# A minibinder for an Alicyclobacillus response regulator

The starting design was a 65-residue helical minibinder that laid its first and third helices against a response regulator from Alicyclobacillus. All structures and binding outcomes here came from computation, not measurement.

Target: MIRILLVDDSRETLDVLALQYGACPDCEVVAGVSSAEEAWAVLAAHQVDLVSIDIQLEGSCGLELCREIGMRYPDVFRVICSLDGSDAARSAAHAAGADLFLAKPVHTKDVEIVVRACRSGSTHEWNRREAAVWLARVERGSSRSLTHLNVAGRQQR

Starting design: VDDDFDERFKRAFEKLIYRLAARRFKGRGDRRFRRRLRRRLRRAGNRDELVDVLDEVYAFLFRRR

Binder helix 1 ran along the target helix bearing Glu12, Asp15, Leu19 and Ala23. Binder helix 3 met that helix too, along with target Leu83 and the stretch from Lys104 to Thr108. Each mutant was built from, and compared with, the best design so far, called the reference. Edited residues always belong to the binder.

## L16M, L54A and Y58E

Leu16 had touched target Asp15 and Leu19; Leu54 had met Val16, Leu19 and Gln20; and Tyr58 had covered Thr13, Val16, Pro105 and Val106. The mutant's predicted grip was looser than before. It could not be placed reliably, perhaps because a shortened side chain and a new charge suited this largely nonpolar surface poorly.

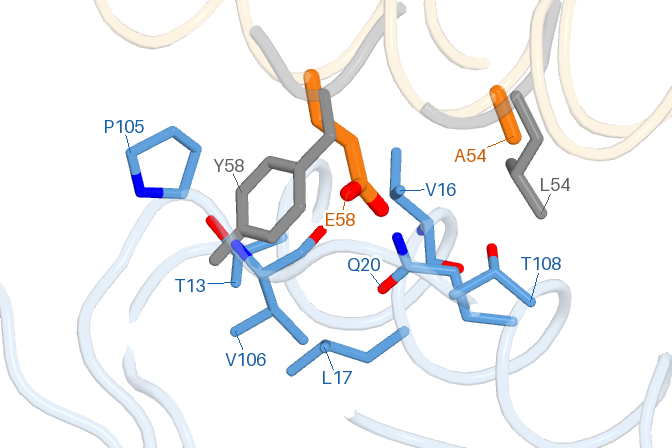
Y58E and L54A, overlaid on the earlier pose near target Val16, Gln20 and Pro105, with old side chains gray, new ones orange and target residues blue. Each close-up shows one of several predicted models, with close polar atoms joined by dashes; the discussion ignores those that don't recur across predictions.

## F5V, L54K and F62Y

Phe5 had rested on target Gly22 and Ala23, Leu54 on Val16, Leu19 and Gln20, and Phe62 on Leu83, Lys104 and Pro105. With these edits, predicted affinity fell. No dependable pose emerged; burying lysine's charge against Val16 and Leu19 was one plausible cost.

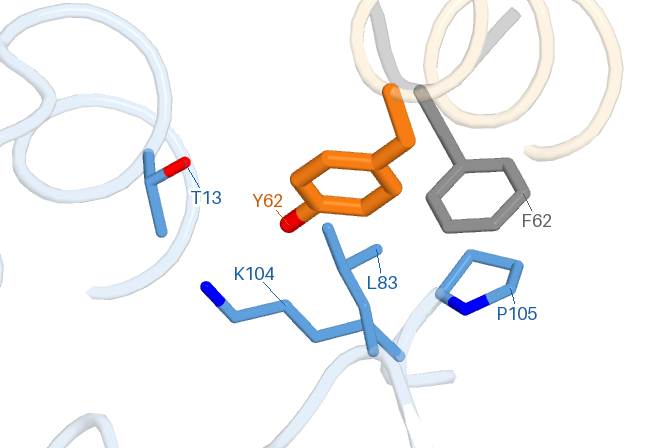
F62Y beside target Leu83, Lys104 and Pro105.

## F5L, L16Y and Y58T

Phe5 had lain by target Ala23, Leu16 by Leu19, and Tyr58 between Val16 and Pro105. The mutant was predicted to bind worse. Its placement was uncertain, though threonine may have been too short to span that gap.

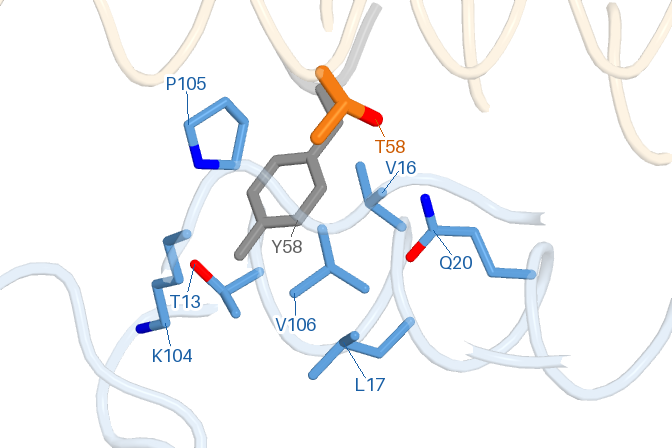
Y58T near target Val16, Pro105 and Val106.

## D55Q and Y58P

Asp55 had hydrogen-bonded to target Gln20 and Thr108, including the latter's backbone, while Tyr58 lay against Val16 and Pro105. The modelled grip loosened, and no convincing complex formed. Proline lacks a backbone NH and could have disrupted helix 3.

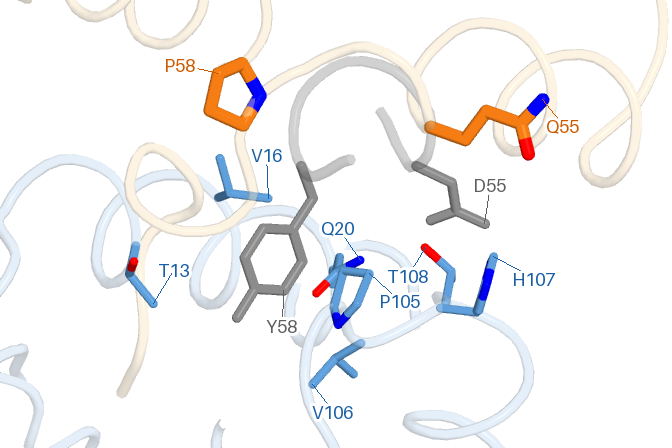
D55Q and Y58P, overlaid on the earlier pose near target Gln20, Pro105 and Thr108.

## F5W, V51L and L61Y

Phe5 had contacted target Gly22 and Ala23, Val51 had met Thr108, and Leu61 had touched Glu12. Predicted affinity held about steady, and the reference stayed. Leu51 additionally reached Ala23, Trp5 kept only Ala23, and Tyr61 made no lasting contact. Gains and losses may have balanced.

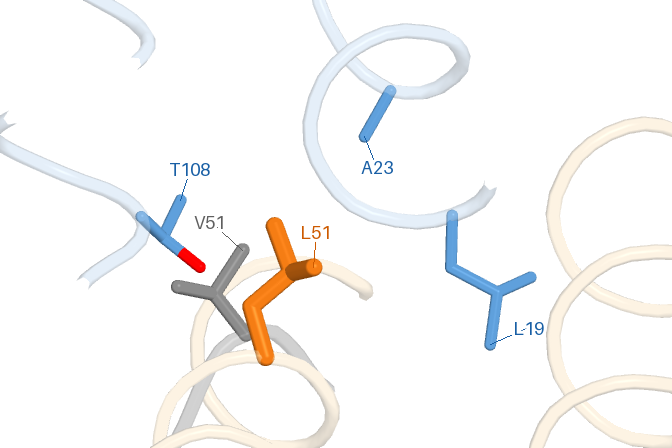
V51L near target Ala23 and Thr108.

## F9Y and F13S

Both phenylalanines had leaned on target Leu19, and Phe9 also on Ala23. This mutant bound worse in the prediction, with no trustworthy pose. Adding hydroxyls and removing a ring probably made a poorer cover for these nonpolar residues.

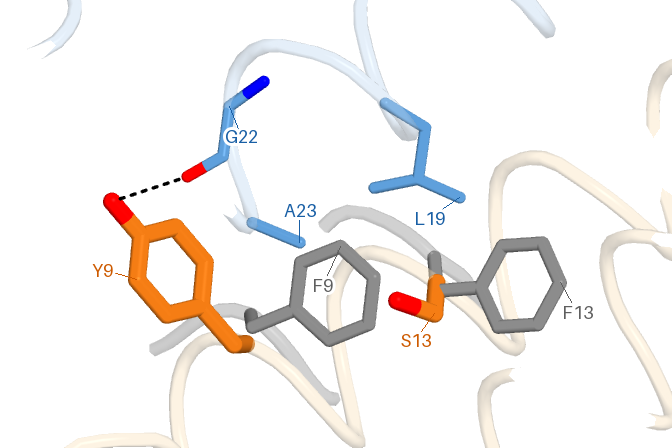
F9Y and F13S near target Leu19 and Ala23.

## F5L, R24L and A59G

Phe5 had sat on target Gly22 and Ala23, Arg24 had touched Glu12, and Ala59 had grazed Pro105. The computed grip was looser. Without a reliable pose the cause was unclear, although glycine may have destabilized helix 3.

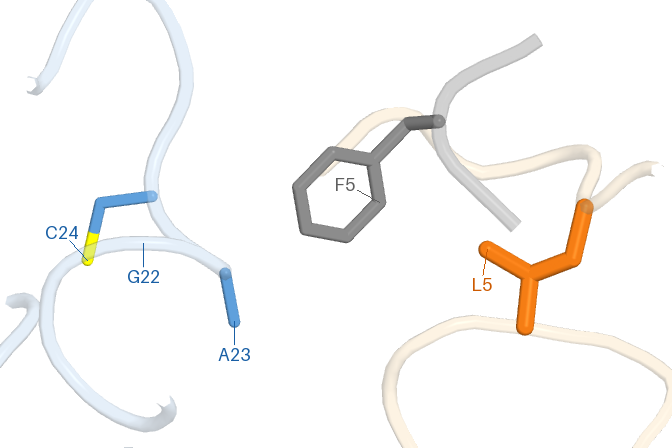
F5L, overlaid on the earlier pose near target Gly22 and Ala23.

## L16I and D55Q

Leu16 had met target Asp15 and Leu19, and Asp55 had bridged Gln20 and Thr108. After these edits, expected affinity fell and the binding position became uncertain. Longer, uncharged glutamine may have fitted aspartate's hydrogen bonds badly, but isoleucine's branching could also have mattered.

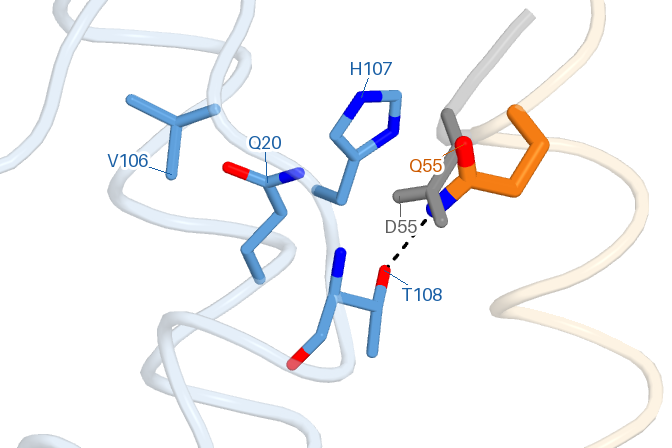
D55Q near target Gln20, His107 and Thr108.

## Y58M and A59V

Tyr58 had covered target Thr13, Val16, Pro105 and Val106, while Ala59 only brushed Pro105. The mutant was predicted to bind better and became the reference. Met58 traded Thr13 for Leu17, and Val59 settled against Pro105. A flexible nonpolar chain and a bulkier neighbour probably fitted this patch more closely, though neither edit was tested alone.

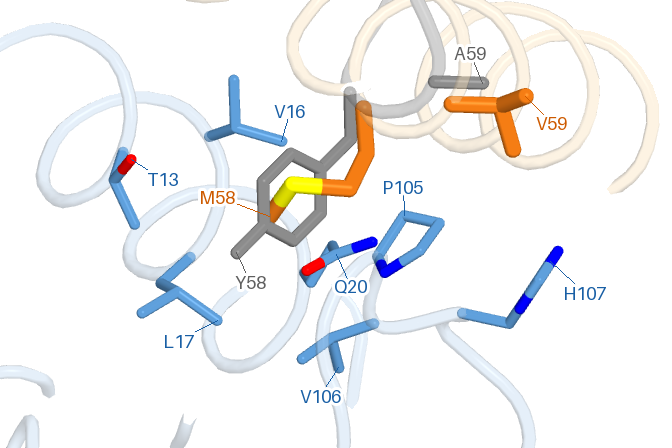
Y58M and A59V near target Val16, Leu17 and Pro105.

## L16Y, D55H and R65F

Leu16 had touched target Asp15, Val16 and Leu19, Asp55 had bonded to Gln20 and Thr108, and Arg65 had lain against Leu83. The predicted grip was far looser, and no credible pose remained. Rings at 16 and 55 may have crowded the interface and broken its hydrogen bonds.

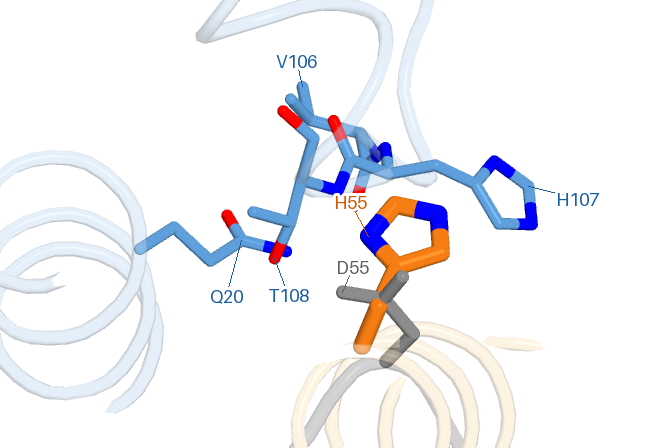
D55H, overlaid on the earlier pose near target Gln20, His107 and Thr108.

## F5V and F9I

In the reference, Phe5 had skimmed target Gly22, and Phe9 had covered Leu19 and Ala23. These edits lowered predicted affinity. Val5 made no consistent contact, Ile9 scarcely reached Leu19, and binder Leu16 lost Asp15 and Leu19. Although binder Ala12 gained Leu19, the smaller side chains apparently left this patch less well covered.

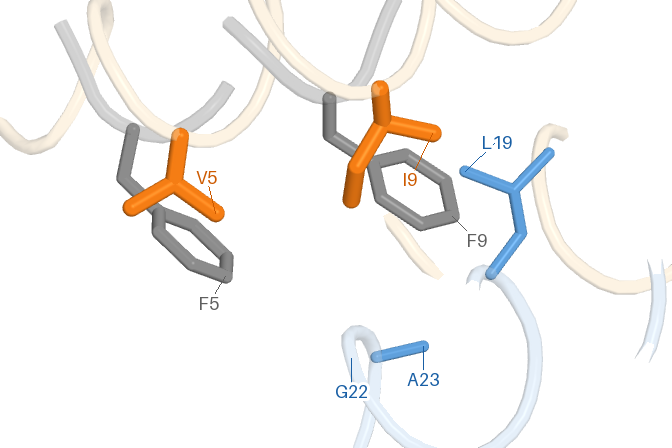
F9I and F5V near target Leu19, Gly22 and Ala23.

## L16R, L20S and R65D

Leu16 had rested on target Asp15, Val16 and Leu19, Leu20 on Glu12, and Arg65 on Leu83. The mutant was computed to bind worse. Arg16 only grazed Asp15, Ala18 and Leu19, Ser20 hydrogen-bonded to Asp15, and Asp65 lost touch with the target. The new bond seemingly did not repay the lost packing.

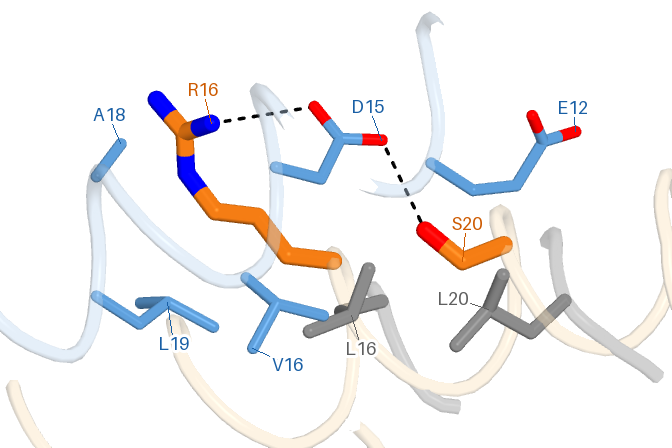
L16R and L20S near target Glu12, Asp15 and Leu19.

## F62T and R65Q

Phe62 had contacted target Leu83, Lys104 and Pro105, and Arg65 had also met Leu83. The predicted grip tightened, making this mutant the reference. Thr62 kept Lys104 and Pro105, while Gln65 hydrogen-bonded to Thr13. Both left Leu83, suggesting that contact was dispensable and that smaller polar residues suited this edge.

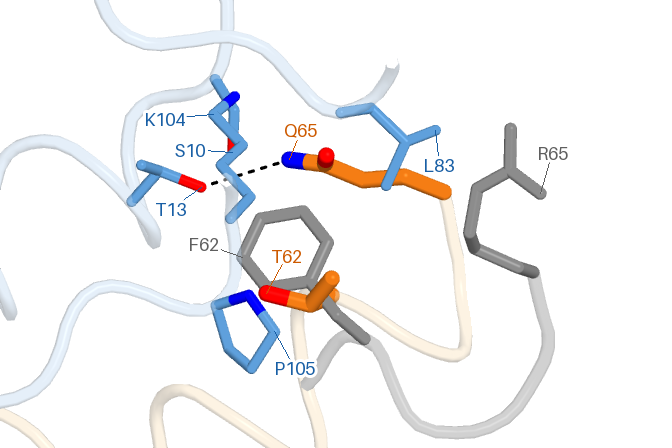
F62T and R65Q near target Thr13, Leu83, Lys104 and Pro105.

## F5M and D55S

Phe5 had touched target Gly22 and Ala23, and Asp55 had linked Gln20 with Thr108. With this pair, modelled affinity fell. Ser55 retained His107 and the Thr108 hydrogen bonds but lost Gln20, probably being too short to reach both sides. Met5 held no contact and binder Leu54 lost Val16, so the cost may have been shared.

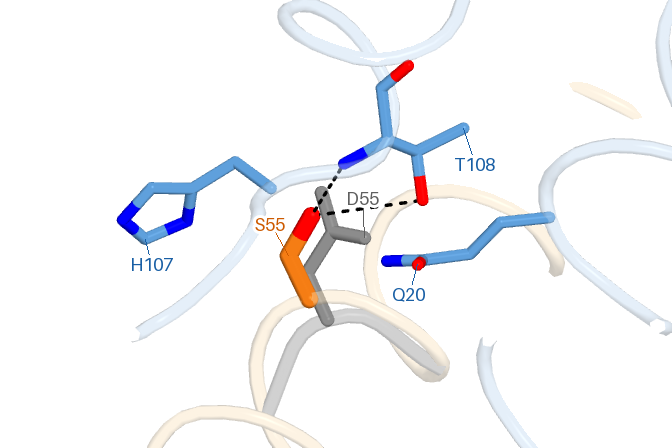
D55S near target Gln20, His107 and Thr108.

## L20M and Q65E

Leu20 had lain against target Glu12, and Gln65 had hydrogen-bonded to Thr13. The mutant was predicted to bind about as well and was not kept. Met20 only brushed Glu12, while Glu65 formed a salt bridge with Lys104, perhaps an even exchange of polar partners.

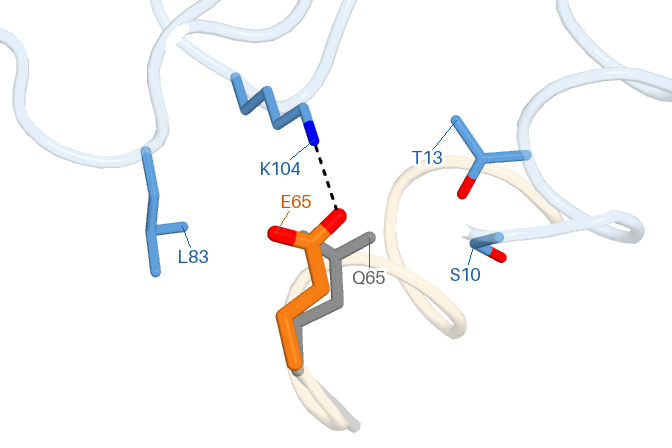
Q65E near target Thr13 and Lys104.

## A12Q, F13I and R24I

Ala12 and Phe13 had each made slight contact with target Leu19, and Arg24 had formed a salt bridge with Glu12. The predicted grip was far tighter, and the mutant became the reference. Gln12 lay against Leu19, Ile13 still only grazed it, and Ile24 rested on Glu12 while binder Arg23 took over the salt bridge. Fuller cover of Leu19 and less crowding of positive charges may have helped, but the contacts did not fully explain so large a gain or single out one edit.

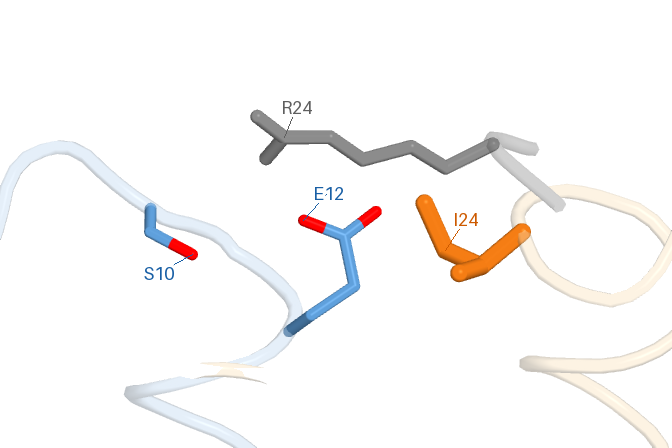
R24I near target Ser10 and Glu12.

## R31K and R38K

Both arginines sat on binder helix 2 without lasting target contact. Predicted affinity held about steady, leaving the reference unchanged. The lysines also stayed clear of the target, as expected for like-charged swaps away from the interface.

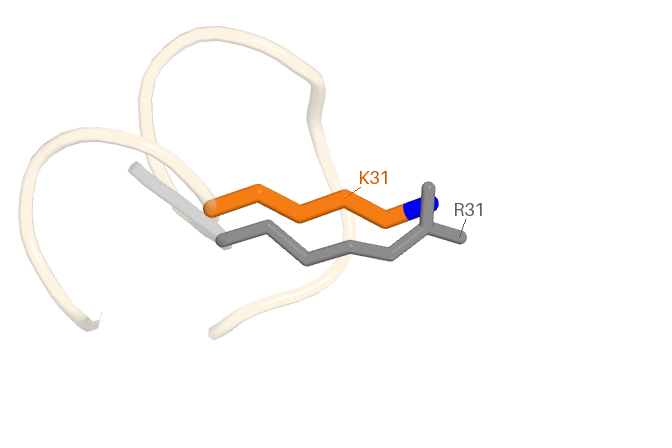
R31K, with no target residue near enough to draw.

## L20I and R40A

Leu20 had touched target Glu12, whereas Arg40, on helix 2, had no regular target partner. The mutant bound about as well in the prediction and was not adopted. Ile20 kept the Glu12 contact and Ala40 made none, so the interface apparently changed little.

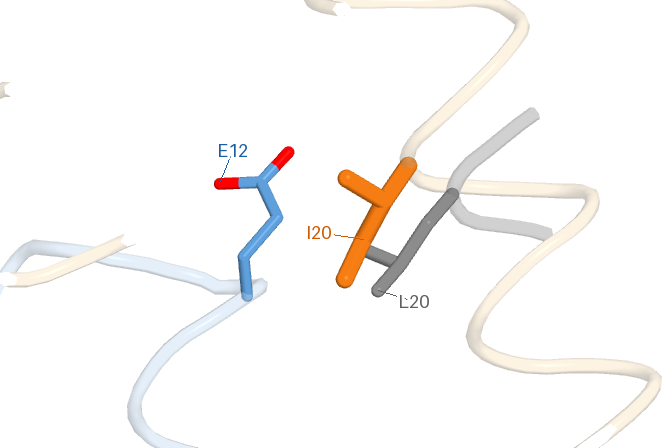
L20I beside target Glu12.

## The best design

The best design carried A12Q, F13I, R24I, Y58M, A59V, F62T and R65Q. It was predicted to bind far better than the start, with a confidently modelled interface.

Final design: VDDDFDERFKRQIEKLIYRLAARIFKGRGDRRFRRRLRRRLRRAGNRDELVDVLDEVMVFLTRRQ

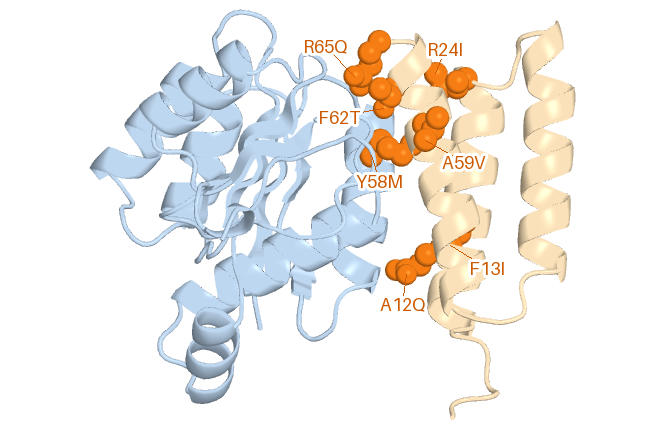
The whole final complex, with the target pale blue, the binder pale orange and side chains that differ from the start as orange spheres.

## What this target wants from a binder

The predictions favored nonpolar cover for target Val16, Leu17, Leu19, Ala23 and Pro105, supplied by binder Phe9, Leu16, Leu54, Met58 and Val59, with Gln12 also lying against Leu19. They favored keeping Asp55, which hydrogen-bonded to both target Gln20 and Thr108. Every mutant that replaced binder Phe9, Leu16, Leu54 or Asp55 fared worse, although each also carried other edits.

At the edges, the favored design paired binder Arg19 and Arg23 with target Asp15 and Glu12, and set aliphatic residues at 20 and 24 against Glu12. Its small polar Thr62 met target Lys104 and Pro105, and Gln65 hydrogen-bonded to Thr13 and Lys104. The helix 2 positions tested made little predicted difference.

The predictions argued against charges at binder positions 16, 54 and 58, short side chains at 54 and 58, added rings at 16 and 55, and proline or glycine in the contacting part of helix 3.